# Nanobody designs against Novosphingobium quinol monooxygenase YgiN

Target sequence: MQITAIVRLEVKPESMDAISATMREAIDVASAKPDCAMIDVTLAANDDPVMYLYEKWSSQDALDAHVASDFMQDLLGKLPGWLTAPPQVTIARTLQNEPVEG

Starting nanobody, numbered sequentially along the chain: QVQLVESGGGVVQPGRSLRLSCAASGSIRDIDTAGWYRQAPGKQRELVASIGISNGPANYADSVKGRFTISRDNSKNTMYLQMNSLKPEDTAVYYCYAIKIIPSRGGGWDVYWYWGQGTQVTVSS

In silico complex, binder last:
Amino acid sequence: MQITAIVRLEVKPESMDAISATMREAIDVASAKPDCAMIDVTLAANDDPVMYLYEKWSSQDALDAHVASDFMQDLLGKLPGWLTAPPQVTIARTLQNEPVEG
Amino acid sequence: QVQLVESGGGVVQPGRSLRLSCAASGSIRDIDTAGWYRQAPGKQRELVASIGISNGPANYADSVKGRFTISRDNSKNTMYLQMNSLKPEDTAVYYCYAIKIIPSRGGGWDVYWYWGQGTQVTVSS
Repeated sequence: MQITAIVRLEVKPESMDAISATMREAIDVASAKPDCAMIDVTLAANDDPVMYLYEKWSSQDALDAHVASDFMQDLLGKLPGWLTAPPQVTIARTLQNEPVEG
Repeated sequence: QVQLVESGGGVVQPGRSLRLSCAASGSIRDIDTAGWYRQAPGKQRELVASIGISNGPANYADSVKGRFTISRDNSKNTMYLQMNSLKPEDTAVYYCYAIKIIPSRGGGWDVYWYWGQGTQVTVSS
């Protein structure tokens, strides 16, 4: 079952450049995996130092495997130095907009 | 809740070794990553070493690679930082940290950070 991960990151203003560079790498790493249908990393529309990630994965198992990867484990270890609070993560499933196809 | 208690800091001469310990109390089975940060006077807090509890390899800052080793003993709920060949530039307050990710009932994740109070390491003649 396809899932969406919606992530909100409250970034220390002085760390915005460092976390942005790492997030560009995160986009490349995630989007290279067949199980990642989409990843979008965005900034708050105002000047607040907040990032929003929107990721679609083929399954919970696929997302779990990505988080367990060396890249993500290294990234997780860096977040406390860049963020003012832990990430807020919501997992959602796609609302069906059509009946089941044959 | 998880509480982290550091020990092993102190004052040592350059070239000597120290071993920091971080004992965790409470339930730690859902901790995804843990490690050490340090903060020198006038500097930003920086990652020193991290280790994934479930299956990740250890990662190190370039400045400590080859000199410091992070390890864990899950039977004792304790993490260690072995610091060899200490230099004056290693002088800092060292903080143990842990990140716990718990599946929530609503299908999301609850992410928690835990920090120790810090232990001072001073490397000087």

Every structure and outcome here is computed, and none rests on measurement.

## 1. Binder positions 57 and 107

If Pro57 to Asn and Gly107 to Phe are made, the binder is predicted to bind about as well as the starting design, which is retained. In CDR2, Asn57 hydrogen-bonds to target Asp70, where proline only packed. In CDR3, Phe107 rests on target Ile91, which glycine grazed. These contacts bring no clear benefit.

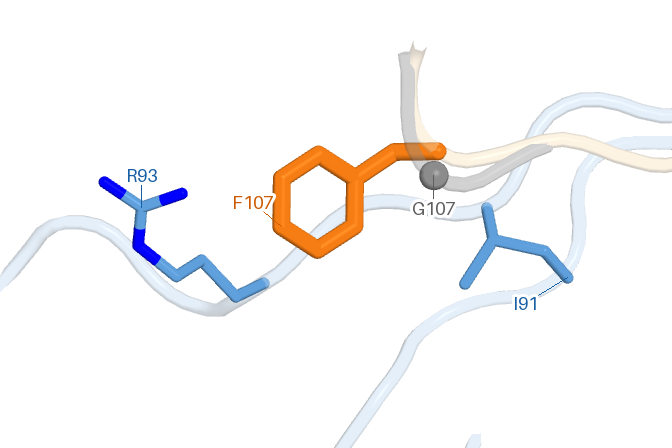
Gly107 to Phe near target Ile91 and Arg93, with the old residue gray, the new orange and the target blue. The close-ups each come from a single predicted structure, whose polar contacts are dashed; a bond that most other predictions lack is treated as absent in the text.

## 2. Binder positions 106 and 111

If Gly106 to Arg and Val111 to Pro go ahead, the starting design is expected to remain the better binder. The variant cannot be placed reliably on the target. Gly106 only brushed target Ile91, while Val111 lay against target Pro86 and Pro87. Either substitution could distort CDR3 by restricting its backbone.

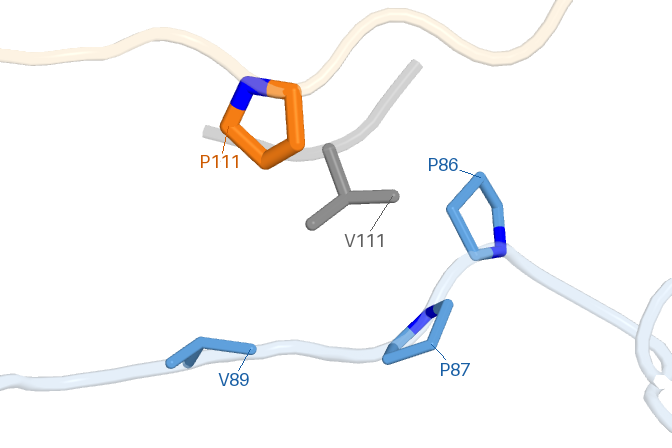
Val111 to Pro, overlaid on the earlier pose, beside target Pro86, Pro87 and Val89.

## 3. Binder positions 99 and 113

By the model's reckoning, the variant with Ile99 to Val and Trp113 to Phe is a far stronger binder, and both substitutions carry forward. Val99 still meets target Leu76 and Pro80. Phe113 gives up target Ala85 but keeps Leu79, Pro80, Leu83, Pro86 and Pro87, and binder Leu47 reaches target Lys78. Smaller hydrophobic side chains may let CDR3 settle more snugly on this nonpolar patch.

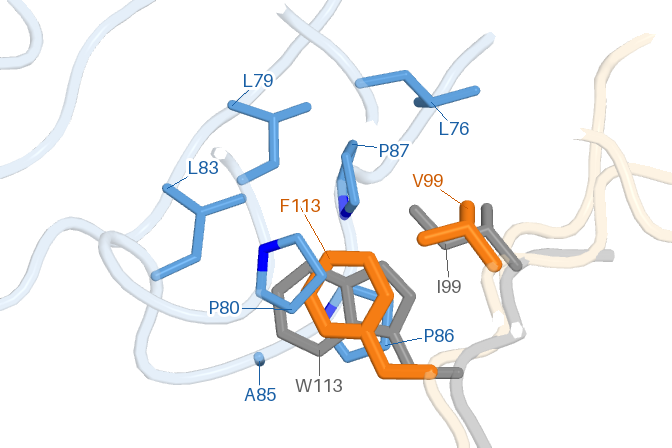
Trp113 to Phe and Ile99 to Val among target Leu76, Leu79, Pro80, Leu83 and Pro86.

## 4. Binder positions 32, 56 and 113

With Asp32 to Asn, Gly56 to Ala and Phe113 to Leu, predicted binding is far worse than for the best design so far, and no dependable pose emerges. Asp32 and Gly56 had little contact with the target. Phe113 covered a broad hydrophobic patch that leucine may fill poorly, though its effect is not isolated.

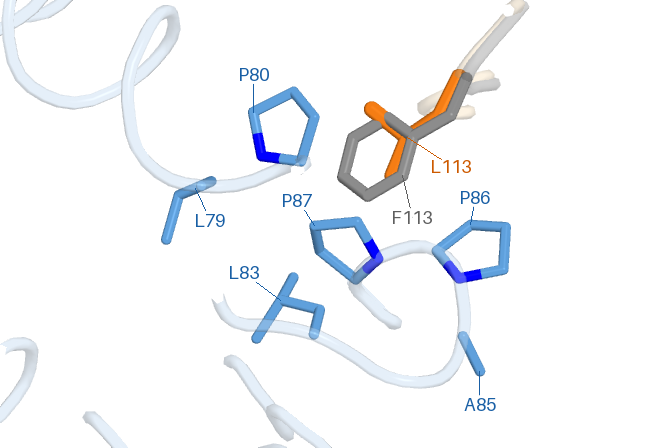
Phe113 to Leu beside target Leu79, Pro80, Leu83 and Pro86.

## 5. Binder positions 108 and 111

If Gly108 to Asp and Val111 to Leu go ahead, the best design so far stays far ahead in predicted binding. The variant's placement is uncertain. Gly108 skimmed the target strand from Val89 to Ile91, where a carboxylate may be unwelcome. Leucine may also fit target Pro86 and Pro87 less neatly than valine.

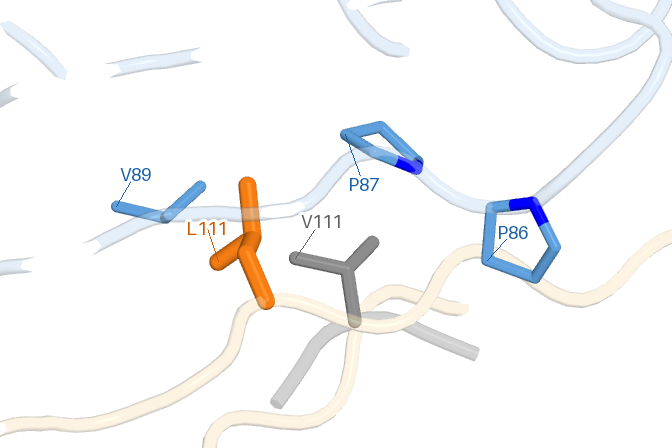
Val111 to Leu near target Pro86, Pro87 and Val89.

## 6. Binder positions 32 and 50

The model rates the variant with Asp32 to Phe and Ser50 to Phe about equal to the best design so far, which stays. Both sites go from glancing contact to packing: Phe32 on target Val67, Gln73 and Leu76, and Phe50 on target Asp74 and Gly77. Binder Thr33, Tyr37 and Pro57 lose packing, possibly cancelling the gain.

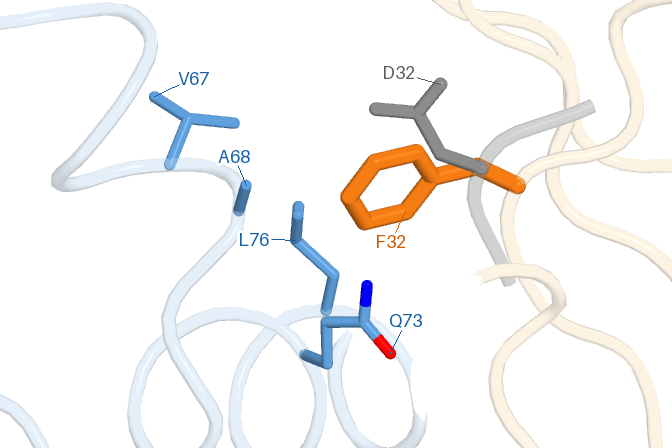
Asp32 to Phe beside target Val67, Ala68, Gln73 and Leu76.

## 7. Binder positions 32 and 111

If Asp32 to Gln and Val111 to Gln are made, the binder is predicted to bind far worse, with no reliable pose. Asp32 contributed little contact, whereas Val111 offered a compact nonpolar surface to the target's prolines. Every design replacing that valine has fallen behind, suggesting its shape matters, although each carries another substitution.

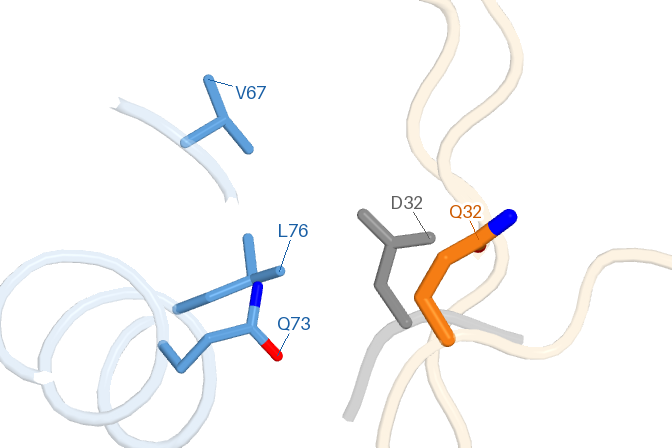
Asp32 to Gln, overlaid on the earlier pose, near target Val67, Gln73 and Leu76.

## 8. Binder positions 112 and 113

If Tyr112 to Arg and Phe113 to Arg go ahead, the best design so far is expected to remain much the better binder. The variant finds no convincing position. Tyr112 had no lasting target contact, but Phe113 lay among target leucines and prolines, which offer arginine's charge no partner.

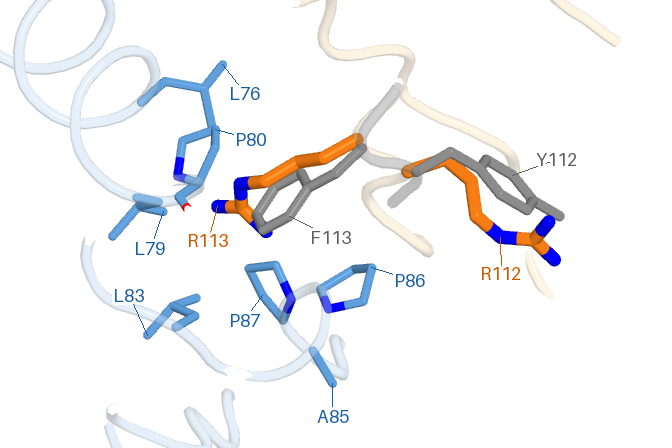
Phe113 to Arg and Tyr112 to Arg, overlaid on the earlier pose, near target Leu79, Pro80 and Pro86.

## 9. Binder positions 52 and 113

By the model's reckoning, the variant with Gly52 to Leu and Phe113 to Leu is a far weaker binder, and its pose is unresolved. Gly52 only grazed target Gln73, and leucine might crowd CDR2 there. Leu113 is shared with design 4, strengthening the suspicion that the aromatic ring matters.

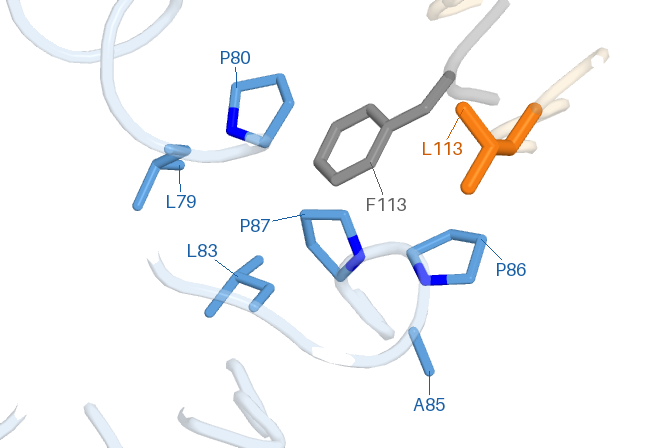
Phe113 to Leu facing target Leu79, Leu83, Ala85 and Pro87.

## 10. Binder positions 32 and 103

If Asp32 to Asn and Pro103 to Arg are made, the binder is predicted to bind better, and both carry forward. Asn32 in CDR1 turns a faint contact into a hydrogen bond with target Gln73. Where proline made no steady contact, Arg103 packs against target Gln60 and forms a salt bridge with Asp64, a natural pairing for this acidic helix. Binder Val99 loses target Leu76.

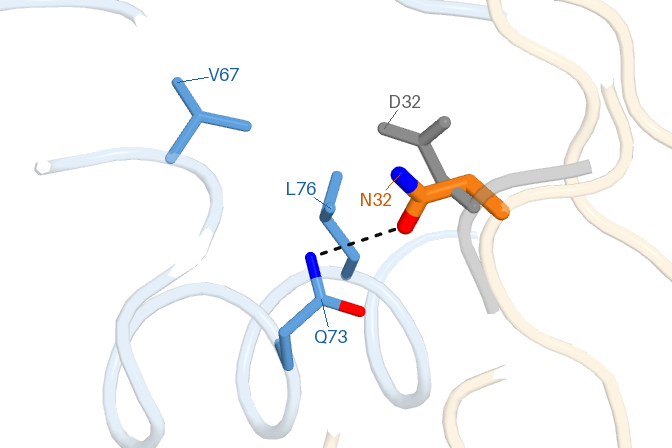
Asp32 to Asn beside target Val67, Gln73 and Leu76.

## 11. Binder positions 50 and 97

If Ser50 to Leu and Tyr97 to Trp go ahead, the best design so far keeps a large lead in predicted binding. Leu50 presses on target Gly77, which serine only brushed. Trp97 still packs on target Gly77 and Pro80 but loses tyrosine's hydrogen bond to the Gly77 backbone, and binder Val99 leaves Pro80. The added bulk may unseat the binder from this helix.

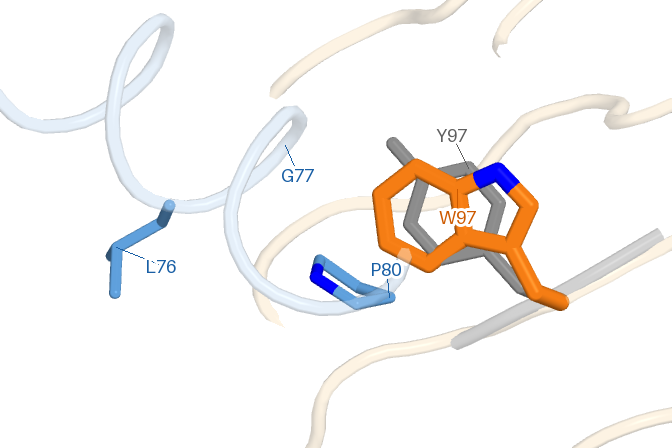
Tyr97 to Trp near target Leu76, Gly77 and Pro80.

## 12. Binder positions 105, 107 and 109

The model favors the variant with Arg105 to Gly, Gly107 to Tyr and Trp109 to Met as a stronger binder, and all three carry forward. Position 105 still makes no lasting contact. Tyr107 spreads over target Met1, Ile3, Gln60 and Ile91, far beyond glycine's reach, while Met109 keeps tryptophan's contacts with target Leu63, Val67 and Val89. Binder Arg103 adds a salt bridge to target Asp61, and binder Gly108 a backbone hydrogen bond to target Gln60. The CDR3 tip appears better anchored.

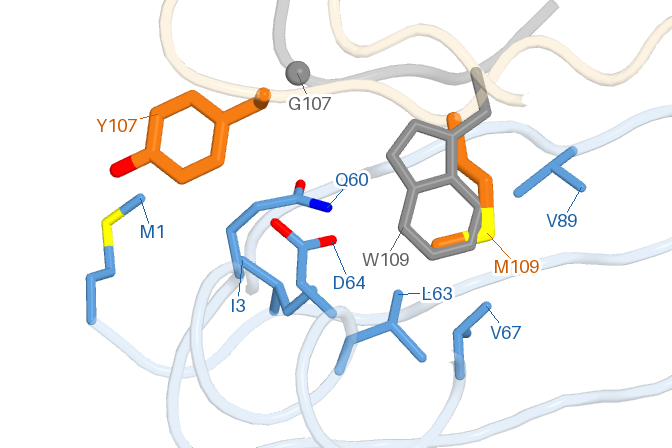
Trp109 to Met and Gly107 to Tyr among target Met1, Ile3, Gln60, Leu63 and Val89.

## 13. Binder positions 103, 106 and 112

With Arg103 to Asn, Gly106 to Arg and Tyr112 to Trp, the binder is expected to bind far worse. Short, neutral Asn103 loses the salt bridges to target Asp61 and Asp64. Arg106 drops glycine's light contact with target Gln60, and Trp112, like tyrosine, only grazes target Pro86. Binder Tyr107 also loses much of its packing, suggesting the loop tip has loosened.

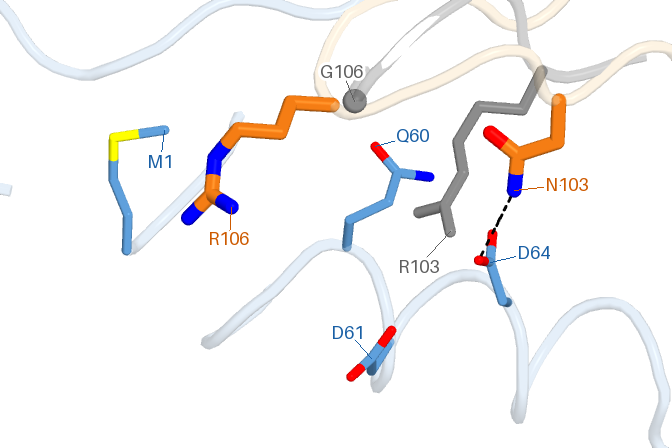
Arg103 to Asn and Gly106 to Arg near target Met1, Gln60, Asp61 and Asp64.

## 14. Binder positions 33 and 57

If Thr33 to Val and Pro57 to Lys go ahead, the best design so far is predicted to be outperformed, and both carry forward. Val33 trades threonine's hydrogen bond to target Gln73 for packing on Gln73 and Leu76. Lys57 keeps proline's contact with target Asp70 and adds a salt bridge. Binder Ser54 gains hydrogen bonds to target Gln73 and the Ala68 backbone, and binder Asn55 to target Asp70, so CDR2 seems more firmly seated.

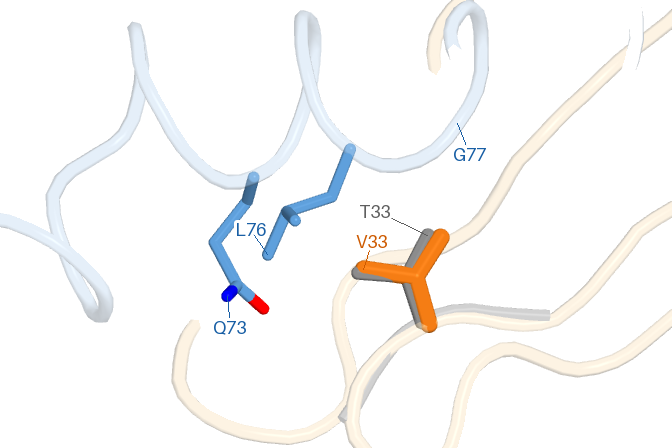
Thr33 to Val beside target Gln73, Leu76 and Gly77.

## 15. Binder positions 34 and 101

By the model's reckoning, the variant with Ala34 to Ile and Ile101 to Val binds about as well as the best design so far, which is kept. Position 34 has no steady target contact with either residue. Val101 preserves isoleucine's packing on target Leu76, so the interface changes little.

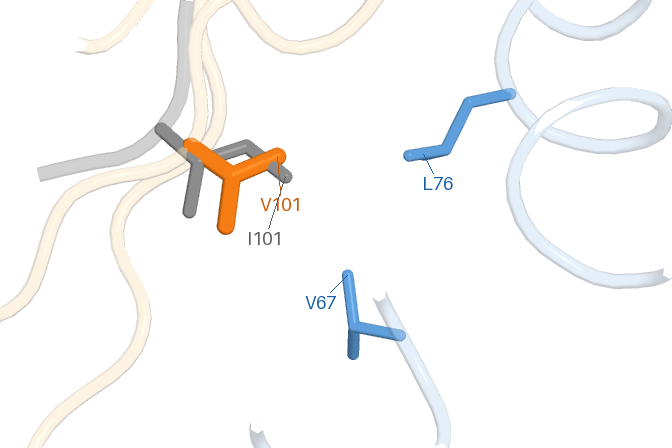
Ile101 to Val near target Val67 and Leu76.

## 16. Binder positions 54, 103 and 113

If Ser54 to Gly, Arg103 to Tyr and Phe113 to Asn are made, the binder is predicted to bind far worse. Gly54 loses serine's hydrogen bonds to target Ala68 and Gln73, and Tyr103 cannot replace the salt bridge to target Asp64. Small, polar Asn113 retains only Pro86 from the target's hydrophobic patch. Binder Ile53, Asn55 and Val99 lose contacts too, so the cost is probably shared.

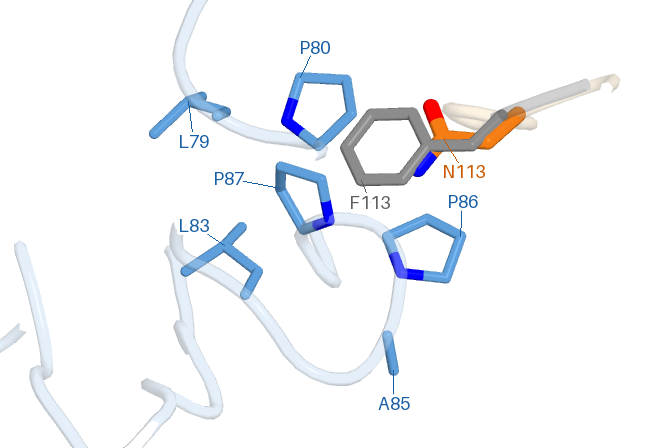
Phe113 to Asn facing target Leu79, Pro80, Leu83 and Pro86.

## The best design and what the target favors

Design 14 is the best overall, with a confidently modelled interface and far better predicted binding than the start.

Final sequence: QVQLVESGGGVVQPGRSLRLSCAASGSIRDINVAGWYRQAPGKQRELVASIGISNGKANYADSVKGRFTISRDNSKNTMYLQMNSLKPEDTAVYYCYAVKIIRSGGYGMDVYFYWGQGTQVTVSS

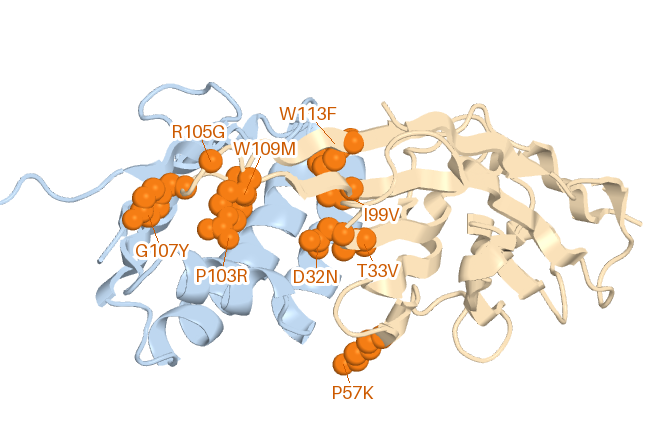
The final complex, with the target pale blue, the binder pale orange and side chains differing from the start as orange spheres.

The predictions favor a hydrophobic CDR3 flanked by polar anchors, though substitutions made together leave individual credit uncertain. Binder Val99, Val111 and aromatic Phe113 cover the target from Leu76 to Pro87, while Tyr97 and framework Tyr37 hydrogen-bond to the target backbone around Gly77. Binder Tyr107 and Met109 supply aromatic and flexible nonpolar surfaces near target Ile91 and Val89.

Positive charges at binder positions 103 and 57 suit target Asp64 and Asp70. Around target Gln73, the model favors hydrogen bonding from binder Asn32 and Ser54, with packing from Val33.

The predictions argue against leucine or polar residues at binder position 113, replacing Val111 or Arg103, tryptophan at 97 and arginine at 106. Extra bulk alone brings no dependable predicted gain, especially when existing contacts are lost.